User: What surface of the target does this antibody Fv cover?

Model: The target is a Nevskiaceae coenzyme Q-binding protein with a COQ10 START domain. The Fv covers a partly hydrophobic helix and neighbouring loops and strands bearing both charges. All structures and binding outcomes here are predictions, with no measured affinities behind them.

User: The target is: MRKLDRSALMPFSAAELYALVADVASYPQFLPGCTSADVEQDEQREGERWVQGRVSFKVKGLSDSFATENRMLDGQRIEMRLLEGPFRSLSGVWVFTPLAEQACKVSLSMSVDFASRLVEATLAPWIDRAVGGVIDAFRLRAEQCYKR

The starting Fv is: VH: EVQLQESGPSLVKPSQTLSLTCSVTGDSISSHFWSWIRKFPGNKLEYMGYISDSGSTLYHPSLKSRISITRDTSKNQHYLQLSSVTTEDTATYYCANLLRNYWGEGTLVTVSA VL: DIVLTQSPATLSVTPGDSVSLSCRASQSINALIHWYQQKSHESPRLLIKYNKQLLSGIPSRFSGSGSGTDFTLSINSVETEDFGMYFCQQPYGDLYTFGGGTKLEIK

Here is the predicted structure of the unmutated complex.
């Protein structure tokens, strides 16, 4: 089980940062190793919004994908859990904590357990680099997308 | 293109050691896990074990006392040895990279007096 | 060891029939099941990975379903090229295991 906790203070609103993270289809433009990303379902269930996203990747000649089911609390948090992919388990939570109208603490907590040692040996170095830098990638993306 | 080819004797006598070579072209064996699988005459598949990118191995518990998987990275080959064979070891033997979905053509080894 | 039990052992059908092949795991493996086809004198051919992900070039008449311990491979309208052996395989544990296989044969 790998556990990853990252946070950063950013000079953007919670709504702006939430919108970037929620825009799964844009991920290939700036996340390393991501070859495509799509929303496969976006539905209301019992007053809550649920989004199924798929991320495809290529690492060390392995081309593969995983899908998550995400509970979307607009402007506040995104709760992710694994639907399918090369993991025994994957869960995570994005939290967007407003500090001011143009300041937000962005937090990501993730837990990952790989399907096998074969998968872990292939993906763990990539996961460590990608997840370790993901908040910085979104910060740079926010600077590109939102004039400051 | 990655290709895998098994080679070795097609007939082995009981109590001897079965030795097979997997030759890999189109990729380096030092970067991946490489597996051996066998198919018995009744169409049952058995995962025998692997050798990792670091050279460490994992073996099926029922074979652990008799099996050895090794490699020679300079020849881009990995090897299966199975000692003390019996007629129950008669099977078609495959080498594979299961994660990347590459399989050899398989080689039939018959264990017979 | 994670034991995979396939049933039935043999399934005799006419081309055009739709069939379901069962694979049961001895413990929960979530959706970590692969399905292989093997025809006579050929190497195993991966059809579906992670229960539902159809590999490129595999006809859409093949599909996977189930989760946890119970998995099904479905073939809608069997074609003559589909006859052969079918195996489930789990990549959940470090020691991979295969099911005992189902032989799909012409009636």
């Amino acid at each position: 089980m790998r556990k990853l906790d990252r946070s950063a203070l950013m000079p953007f609103s919670a709504a702006e940062l939430y919108a970037l993270v929620a825009d799964v289809a844009s991920y290939p433009q700036f996340l390393p190793g991501c070859t495509s990303a799509d929303v496969e379902q976006d539905e209301q269930r019992e007053g809550e919004r649920w989004v199924q996203g798929r991320v495809s990747f290529k690492v060390k000649g392995l081309s593969d994908s995983f899908a998550t089911e995400n509970r979307m609390l607009d402007g506040q948090r995104i709760e992710m859990r694994l639907l399918e992919g090369p993991f025994r388990s994957l869960s995570g939570v994005w939290v967007f904590t407003p500090l001011a109208e143009q300041a937000c603490k962005v937090s990501l907590s993730m837990s990952v357990d790989f399907a096998s040692r074969l998968v872990e040996a292939t993906l763990a170095p990539w996961i460590d680099r990608a997840v370790g830098g993901v908040i910085d990638a979104f910060r740079l993306r926010a600077e590109q997308c939102y004039k400051r | 293109e990655v290709q895998l080819q098994e080679s070795g004797p097609s007939l082995v006598k009981p109590s001897q050691t079965l030795s097979l070579t997997c030759s890999v072209t189109g990729d380096s064996i030092s970067s991946h896990f490489w597996s051996w699988i066998r198919k018995f005459p009744g169409n049952k598949l058995e995962y025998m074990g692997y050798i990792s990118d670091s050279g460490s191995t994992l073996y099926h518990p029922s074979l652990k006392s008799r099996i050895s998987i090794t490699r020679d990275t300079s020849k881009n080959q990995h090897y299966l040895q199975l000692s003390s064979v019996t007629t129950e070891d008669t099977a078609t033997y495959y080498c594979a990279n299961l994660l990347r979905n590459y399989w050899g053509e398989g080689t039939l080894v018959t264990v017979s007096a | 060891d994670i034991v995979l039990t396939q049933s039935p052992a043999t399934l005799s059908v006419t081309p055009g029939d739709s069939v379901s092949l069962s694979c049961r795991a001895s413990q929960s493996i979530n959706a970590l099941i692969h399905w292989y086809q093997q025809k006579s004198h050929e190497s195993p051919r991966l059809l579906i990975k992670y229960n539902k992900q159809l590999l490129s070039g595999i006809p859409s008449r093949f599909s996977g379903s189930g989760s946890g311990t119970d998995f099904t491979l479905s073939i809608n309208s069997v074609e003559t090229e589909d006859f052969g052996m079918y195996f489930c395989q789990q990549p959940y544990g470090d020691l991979y295991t295969f099911g005992g296989g189902t032989k799909l044969e012409i009636k």

Numbering runs sequentially along each chain. H: and L: mark the heavy and light chains; unprefixed residues are the target's.

H:L99 in CDR-H3 packs against L118, and L:Y96 in CDR-L3 hydrogen-bonds to S116. Could H:L99→F/L:Y96→D weaken the interaction?

Model: Yes, it likely weakens it greatly, and no reliable pose emerges. Extra bulk or a carboxylate may sit poorly beside the hydrophobic helix.

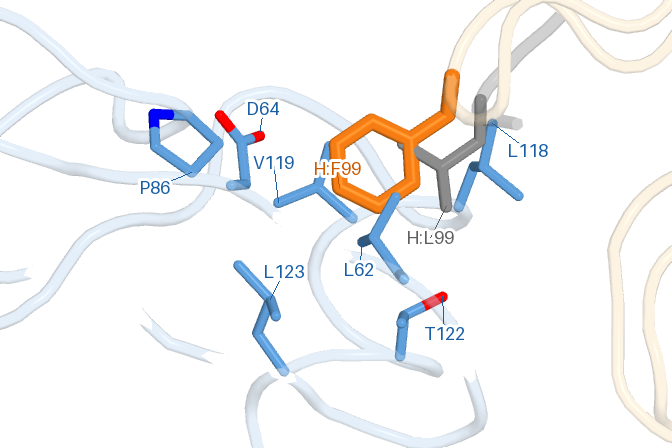
H:L99→F near L118, V119 and T122, with the old side chain gray, the new orange and target residues blue. Dashes in these pictures mark polar contacts in a single prediction; the text counts only contacts that most of the models share.

User: Next is H:L99→S/L:K49→E/L:Y50→R/L:Q53→N. Besides the leucine, this replaces framework L:K49, salt-bridged to D64, and two CDR-L2 residues: L:Y50, touching D64, G85 and P86, and L:Q53, hydrogen-bonded to S65 and E84. Is it an improvement?

Model: No, a large predicted regression, without a dependable pose. Glutamate facing D64 plausibly repels it, though four mutations share the blame.

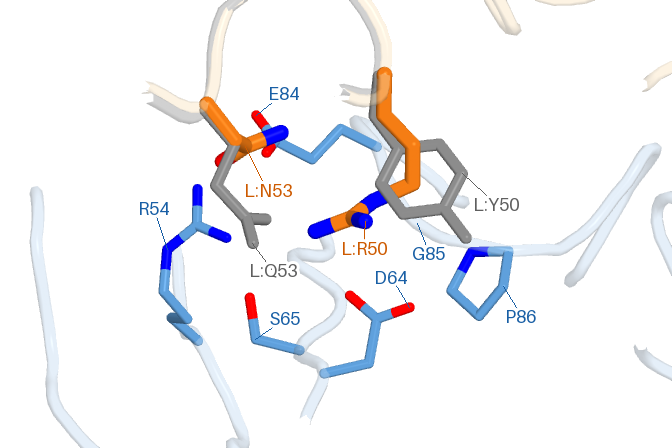
L:Y50→R/L:Q53→N, overlaid on the earlier pose near D64, E84 and P86.

User: H:F33 and H:Y50 pack on L118, L:Y92 on R88, and L:D94 on R117. True or false: H:F33→Y/H:Y50→Q/L:Y92→W/L:D94→Y binds less tightly than the incumbent, our best design so far.

Model: True, it is predicted to bind far less tightly, and cannot be placed confidently. Larger rings may crowd the two arginines.

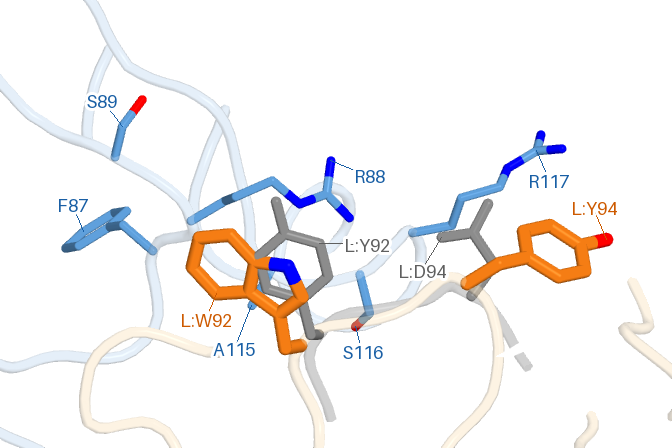
L:Y92→W/L:D94→Y beside R88, S116 and R117.

User: L:L32 packs on R88 and A115, L:P91 and L:G93 graze the A115 loop, and H:S56 has no steady contact. Could H:S56→Y/L:L32→F/L:P91→L/L:G93→N weaken binding?

Model: Yes, it likely does. The modelled Fv relocates, with L:F32 against M10 and I135, and L:L91 against L9. The bulkier side chains may not fit the original site.

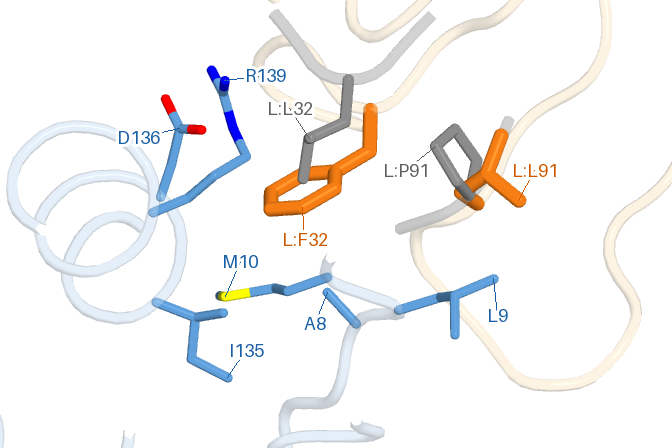
L:L32→F/L:P91→L near L9, M10 and I135, with the old binder overlaid on the new pose.

User: H:H32 brushes K60 and L:P91 brushes S116, while L:Y50 and L:Y92 rest on P86 and R88. Does H:H32→K/L:Y50→S/L:P91→T/L:Y92→D improve binding?

Model: No, predicted binding falls sharply, with no trustworthy pose. Losing two aromatic packing surfaces is a plausible cause.

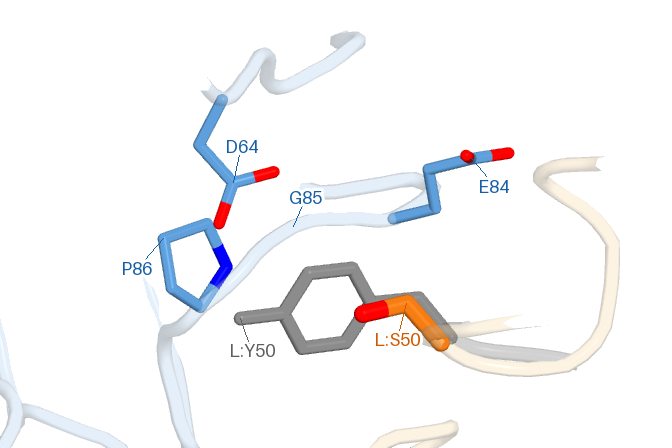
L:Y50→S, overlaid on the earlier pose beside D64, G85 and P86.

User: L:Q53 hydrogen-bonds to S65 and E84, and L:G93 only skims R88. True or false: L:Q53→R/L:G93→D binds less tightly.

Model: False; it is predicted to bind far more tightly and becomes the incumbent. L:D93 forms a salt bridge with R88, and L:R53 packs on E84 and R54, despite sharing the latter's charge. Better charge pairing probably helps, though neither mutation is isolated.

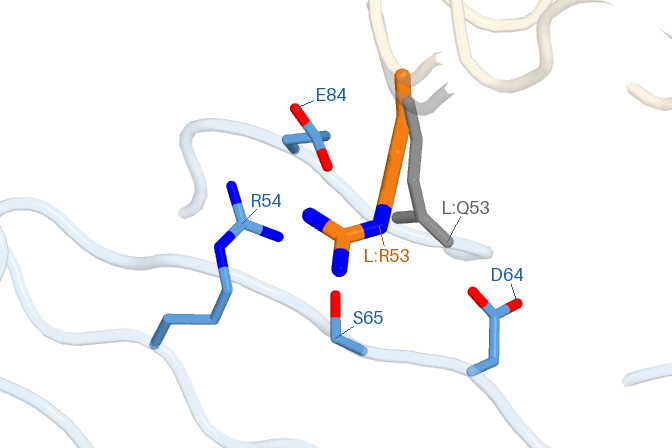
L:Q53→R among R54, D64, S65 and E84.

User: Now H:F33 packs on the helix, L:R53 on E84, L:D94 pairs with R117, and L:Y96 bonds to S116. Could H:F33→Y/L:R53→G/L:D94→E/L:Y96→D weaken the interaction?

Model: Yes, probably by a lot; no convincing pose remains. Glycine gives up the arginine's packing, and aspartate may again suit the helix poorly.

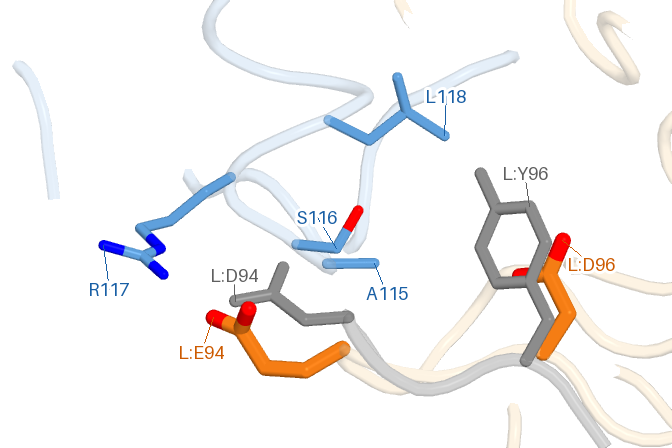
L:D94→E/L:Y96→D near S116, R117 and L118.

User: L:A31 and L:I33, in CDR-L1, make no steady target contact. Does L:A31→K/L:I33→L represent an improvement?

Model: Yes, a predicted improvement, and both mutations carry forward. L:K31 hydrogen-bonds to the L83 backbone, while L:L33 stays out of contact. Lysine's reach probably adds an anchor, though an indirect contribution from leucine remains possible.

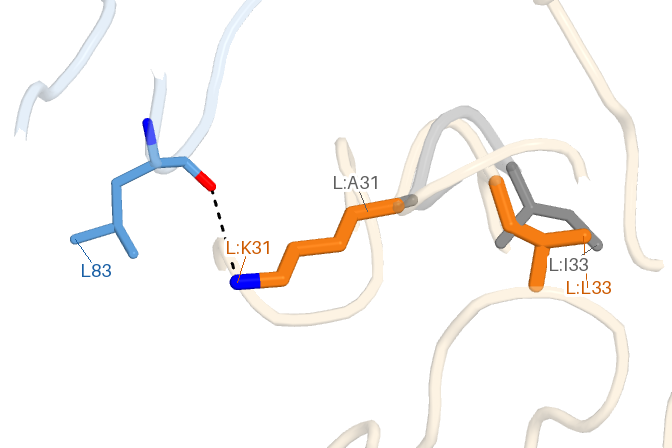
L:A31→K/L:I33→L, with target L83.

User: H:R100 packs on G61 and L62 and bonds to the G61 backbone; L:Y92 packs on R88 and bonds to it through its own backbone. True or false: H:R100→N/L:Y92→L binds less tightly.

Model: True, far less tightly in the prediction. H:N100 keeps its hydrogen bond, but L:L92 loses the one to R88, and H:L99 leaves L62 and T122. The shorter replacements may loosen both contact patches.

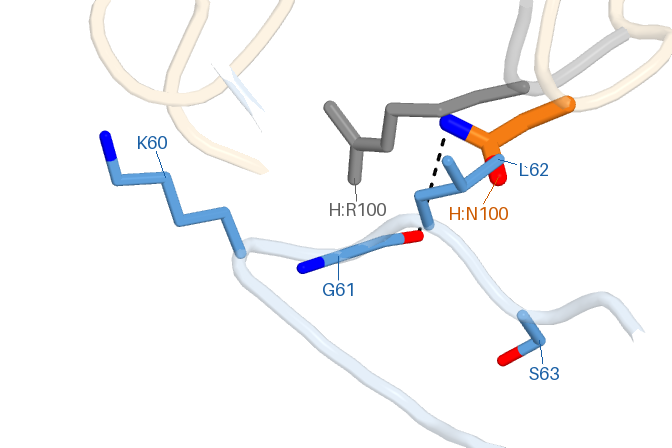
H:R100→N beside K60, G61 and L62.

User: H:L58 barely reaches R117, whereas L:Y50 bonds to D64 and covers E84 through P86. Could H:L58→G/L:Y50→L weaken binding?

Model: Yes, it likely weakens it greatly. H:G58 has no steady contact, and L:L50 retains only G85 and P86, while L:R53 shifts from E84 to D64. Leucine apparently cannot replace the tyrosine's broad ring and hydroxyl.

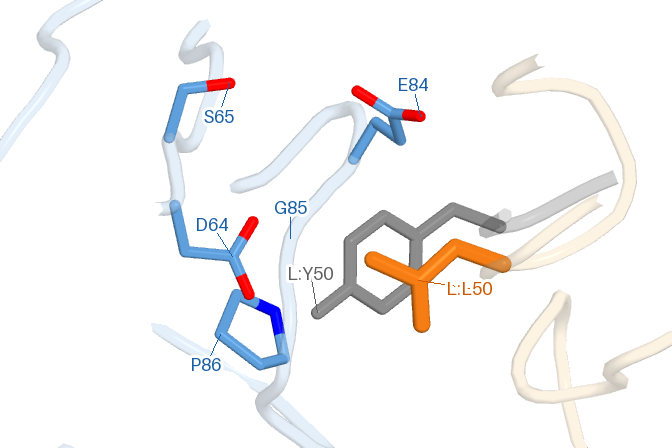
L:Y50→L near D64, E84, G85 and P86.

User: In CDR-H1, H:I29 and H:S31 lack steady contacts and H:H32 brushes K60; H:R100 holds G61 and L62. Is H:I29→V/H:S31→E/H:H32→D/H:R100→L an improvement?

Model: No, a predicted regression. The new acids merely graze the K60 loop, H:L100 loses contact, and H:L99 slips off L118 and T122. Arginine's reach may help seat CDR-H3.

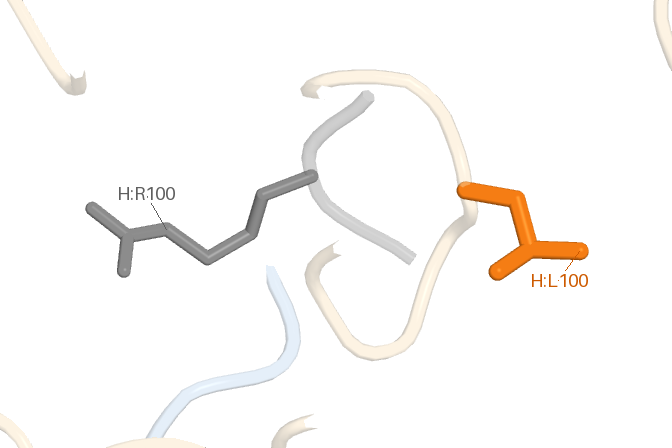
H:R100→L, with the old binder overlaid on the new pose and no target residue close enough to draw.

User: H:F33 packs on R117, L118 and A121, L:L32 and L:Y92 on R88, and L:Y96 now just skims S116 and L118. True or false: H:F33→N/L:L32→F/L:Y92→K/L:Y96→R binds less tightly.

Model: True, modelled binding is much weaker. H:N33 bonds to T122 and L:R96 meets L118, but L:F32 and L:K92 trade R88 for A115. Losing the hold on R88, which lysine may repel, could outweigh the gains.

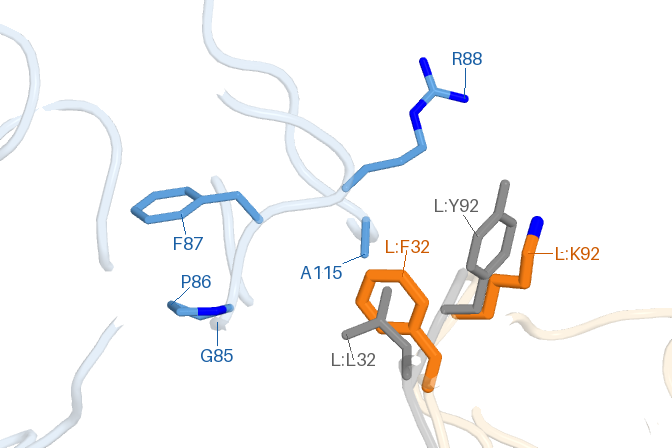
L:L32→F/L:Y92→K near P86, R88 and A115.

User: L:K49 pairs with D64, and L:R53 packs on R54 and E84. Could L:K49→N/L:R53→A weaken the interaction?

Model: Yes, a steep loss is expected, with no reliable pose. Both positive charges facing the acidic patch disappear, suggesting that at least one of these side chains matters.

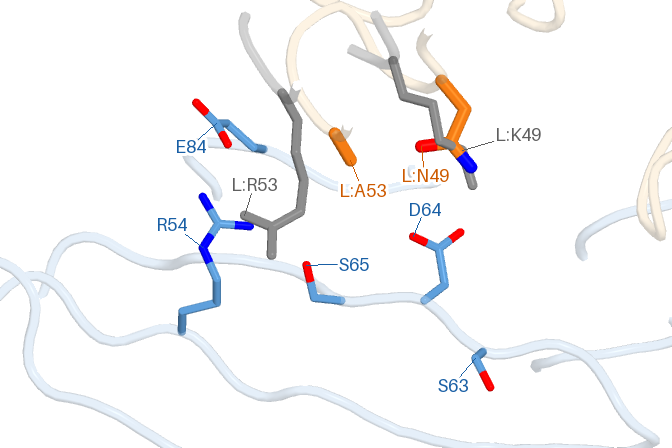
L:K49→N/L:R53→A near R54, D64 and E84.

User: H:F33 rests on the helix, and L:Y50 on D64 and the P86 loop. Does H:F33→I/L:Y50→I improve binding?

Model: No, a large predicted regression. The Fv moves elsewhere, with H:I33 on target L99 and L:I50 barely reaching R139. Branched aliphatic side chains seem poor substitutes for flat rings here.

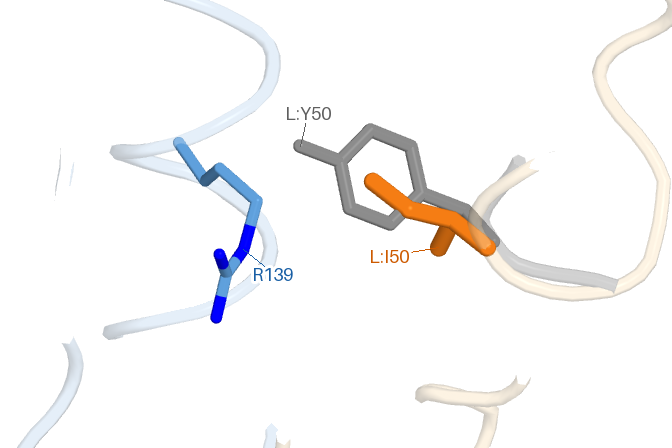
L:Y50→I near R139, with the old binder overlaid on the new pose.

User: H:I29, H:L98 and L:N51 have no steady contacts. L:D94 packs on S116 and R117, forming a salt bridge and a hydrogen bond with the arginine. True or false: H:I29→V/H:L98→S/L:N51→A/L:D94→S binds less tightly.

Model: False; it is predicted to bind more tightly and becomes the incumbent. L:S94 loses the salt bridge but keeps its packing on R117 and the bond to that residue's backbone. The other three stay out of contact, and H:Y50 regains L118. The contacts do not clearly explain the gain.

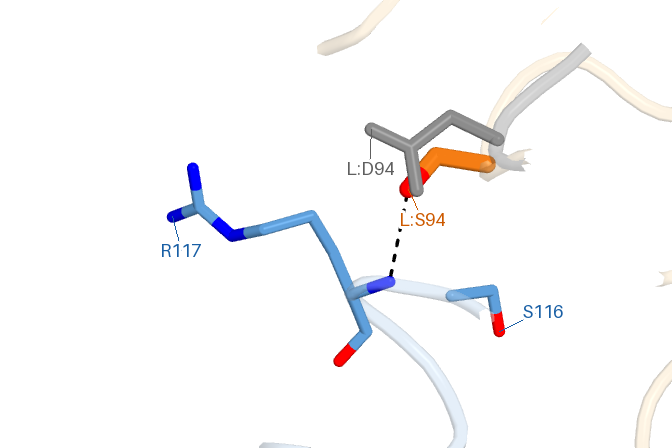
L:D94→S beside S116 and R117.

User: H:R100 packs on G61 and L62, and L:D93 pairs with R88. Could H:R100→D/L:D93→Y weaken binding?

Model: Yes, it likely weakens it greatly. H:D100 loses contact, L:Y93 only brushes R88, and L:K31 lets go of L83. New contacts from H:H32 to K60 and G61 apparently cannot offset the lost salt bridge and packing.

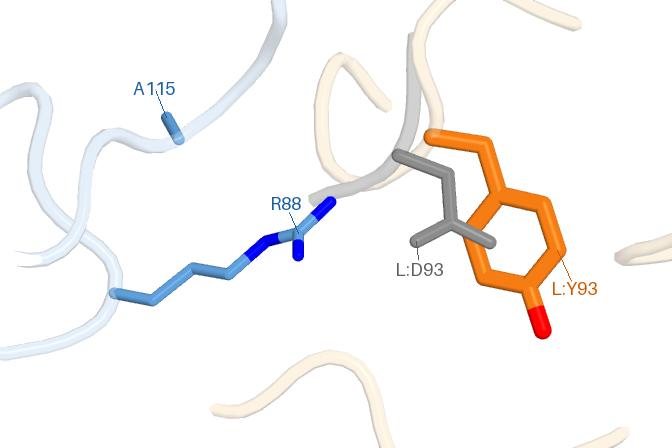
L:D93→Y near R88 and A115.

User: L:Y50 bonds to D64, L:R53 now forms a salt bridge with E84, L:Y92 holds R88, and L:Y96 packs on L118. Does L:Y50→A/L:R53→S/L:Y92→D/L:Y96→H represent an improvement?

Model: No, a large predicted regression, with no confident placement. Stripping three tyrosines and a salt bridge probably removes too much of the interface.

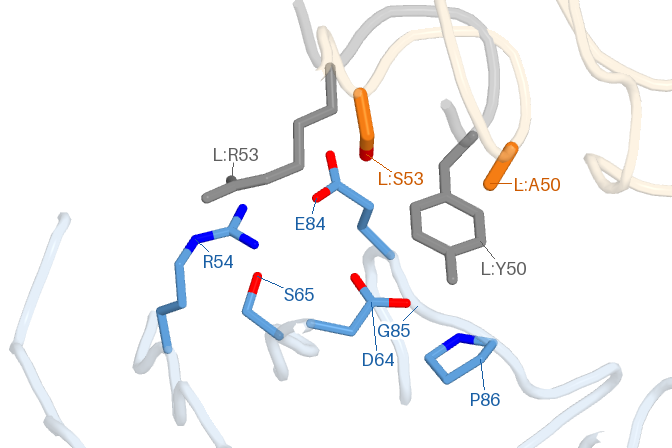
L:Y50→A/L:R53→S, overlaid on the earlier pose near D64, E84 and P86.

User: Which design is best overall?

Model: The one carrying L:Q53→R/L:G93→D, L:A31→K/L:I33→L and H:I29→V/H:L98→S/L:N51→A/L:D94→S. It has a confidently modelled interface and is predicted to bind far better than the start.

Its sequence is: VH: EVQLQESGPSLVKPSQTLSLTCSVTGDSVSSHFWSWIRKFPGNKLEYMGYISDSGSTLYHPSLKSRISITRDTSKNQHYLQLSSVTTEDTATYYCANSLRNYWGEGTLVTVSA VL: DIVLTQSPATLSVTPGDSVSLSCRASQSINKLLHWYQQKSHESPRLLIKYAKRLLSGIPSRFSGSGSGTDFTLSINSVETEDFGMYFCQQPYDSLYTFGGGTKLEIK

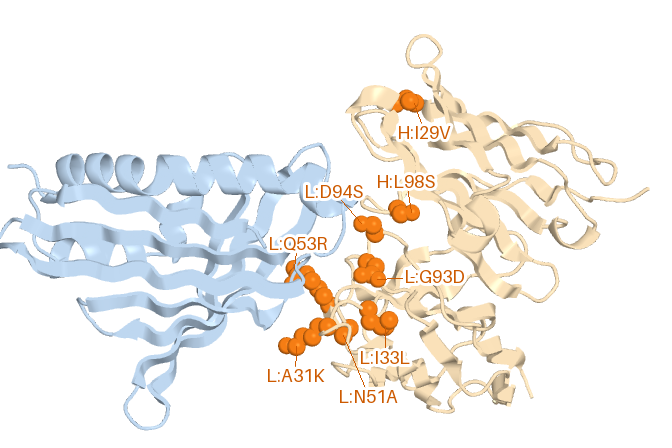
The final complex, target pale blue and binder pale orange, with side chains that differ from the start as orange spheres.

User: What does this target want from a binder?

Model: The predictions favor hydrophobic cover for the helix around L118, from H:F33, H:Y50, H:L99 and L:Y96, with the long H:R100 lying against G61 and L62.

On the polar side, they favor matched charges: L:K49 for D64, L:R53 for E84, and L:D93 for R88. Tyrosine at L:50 both bonds to D64 and covers the P86 loop, while L:L32 and L:Y92 pack around R88. L:N30, L:K31 and L:S94 hydrogen-bond to the target backbone, and position L:94 needs no charge.

They disfavor replacing the contacting aromatics, even with other hydrophobic residues, shortening H:R100, or removing the charge partners of D64, E84 and R88. Because mutations always come in groups, these preferences for single positions remain inferences.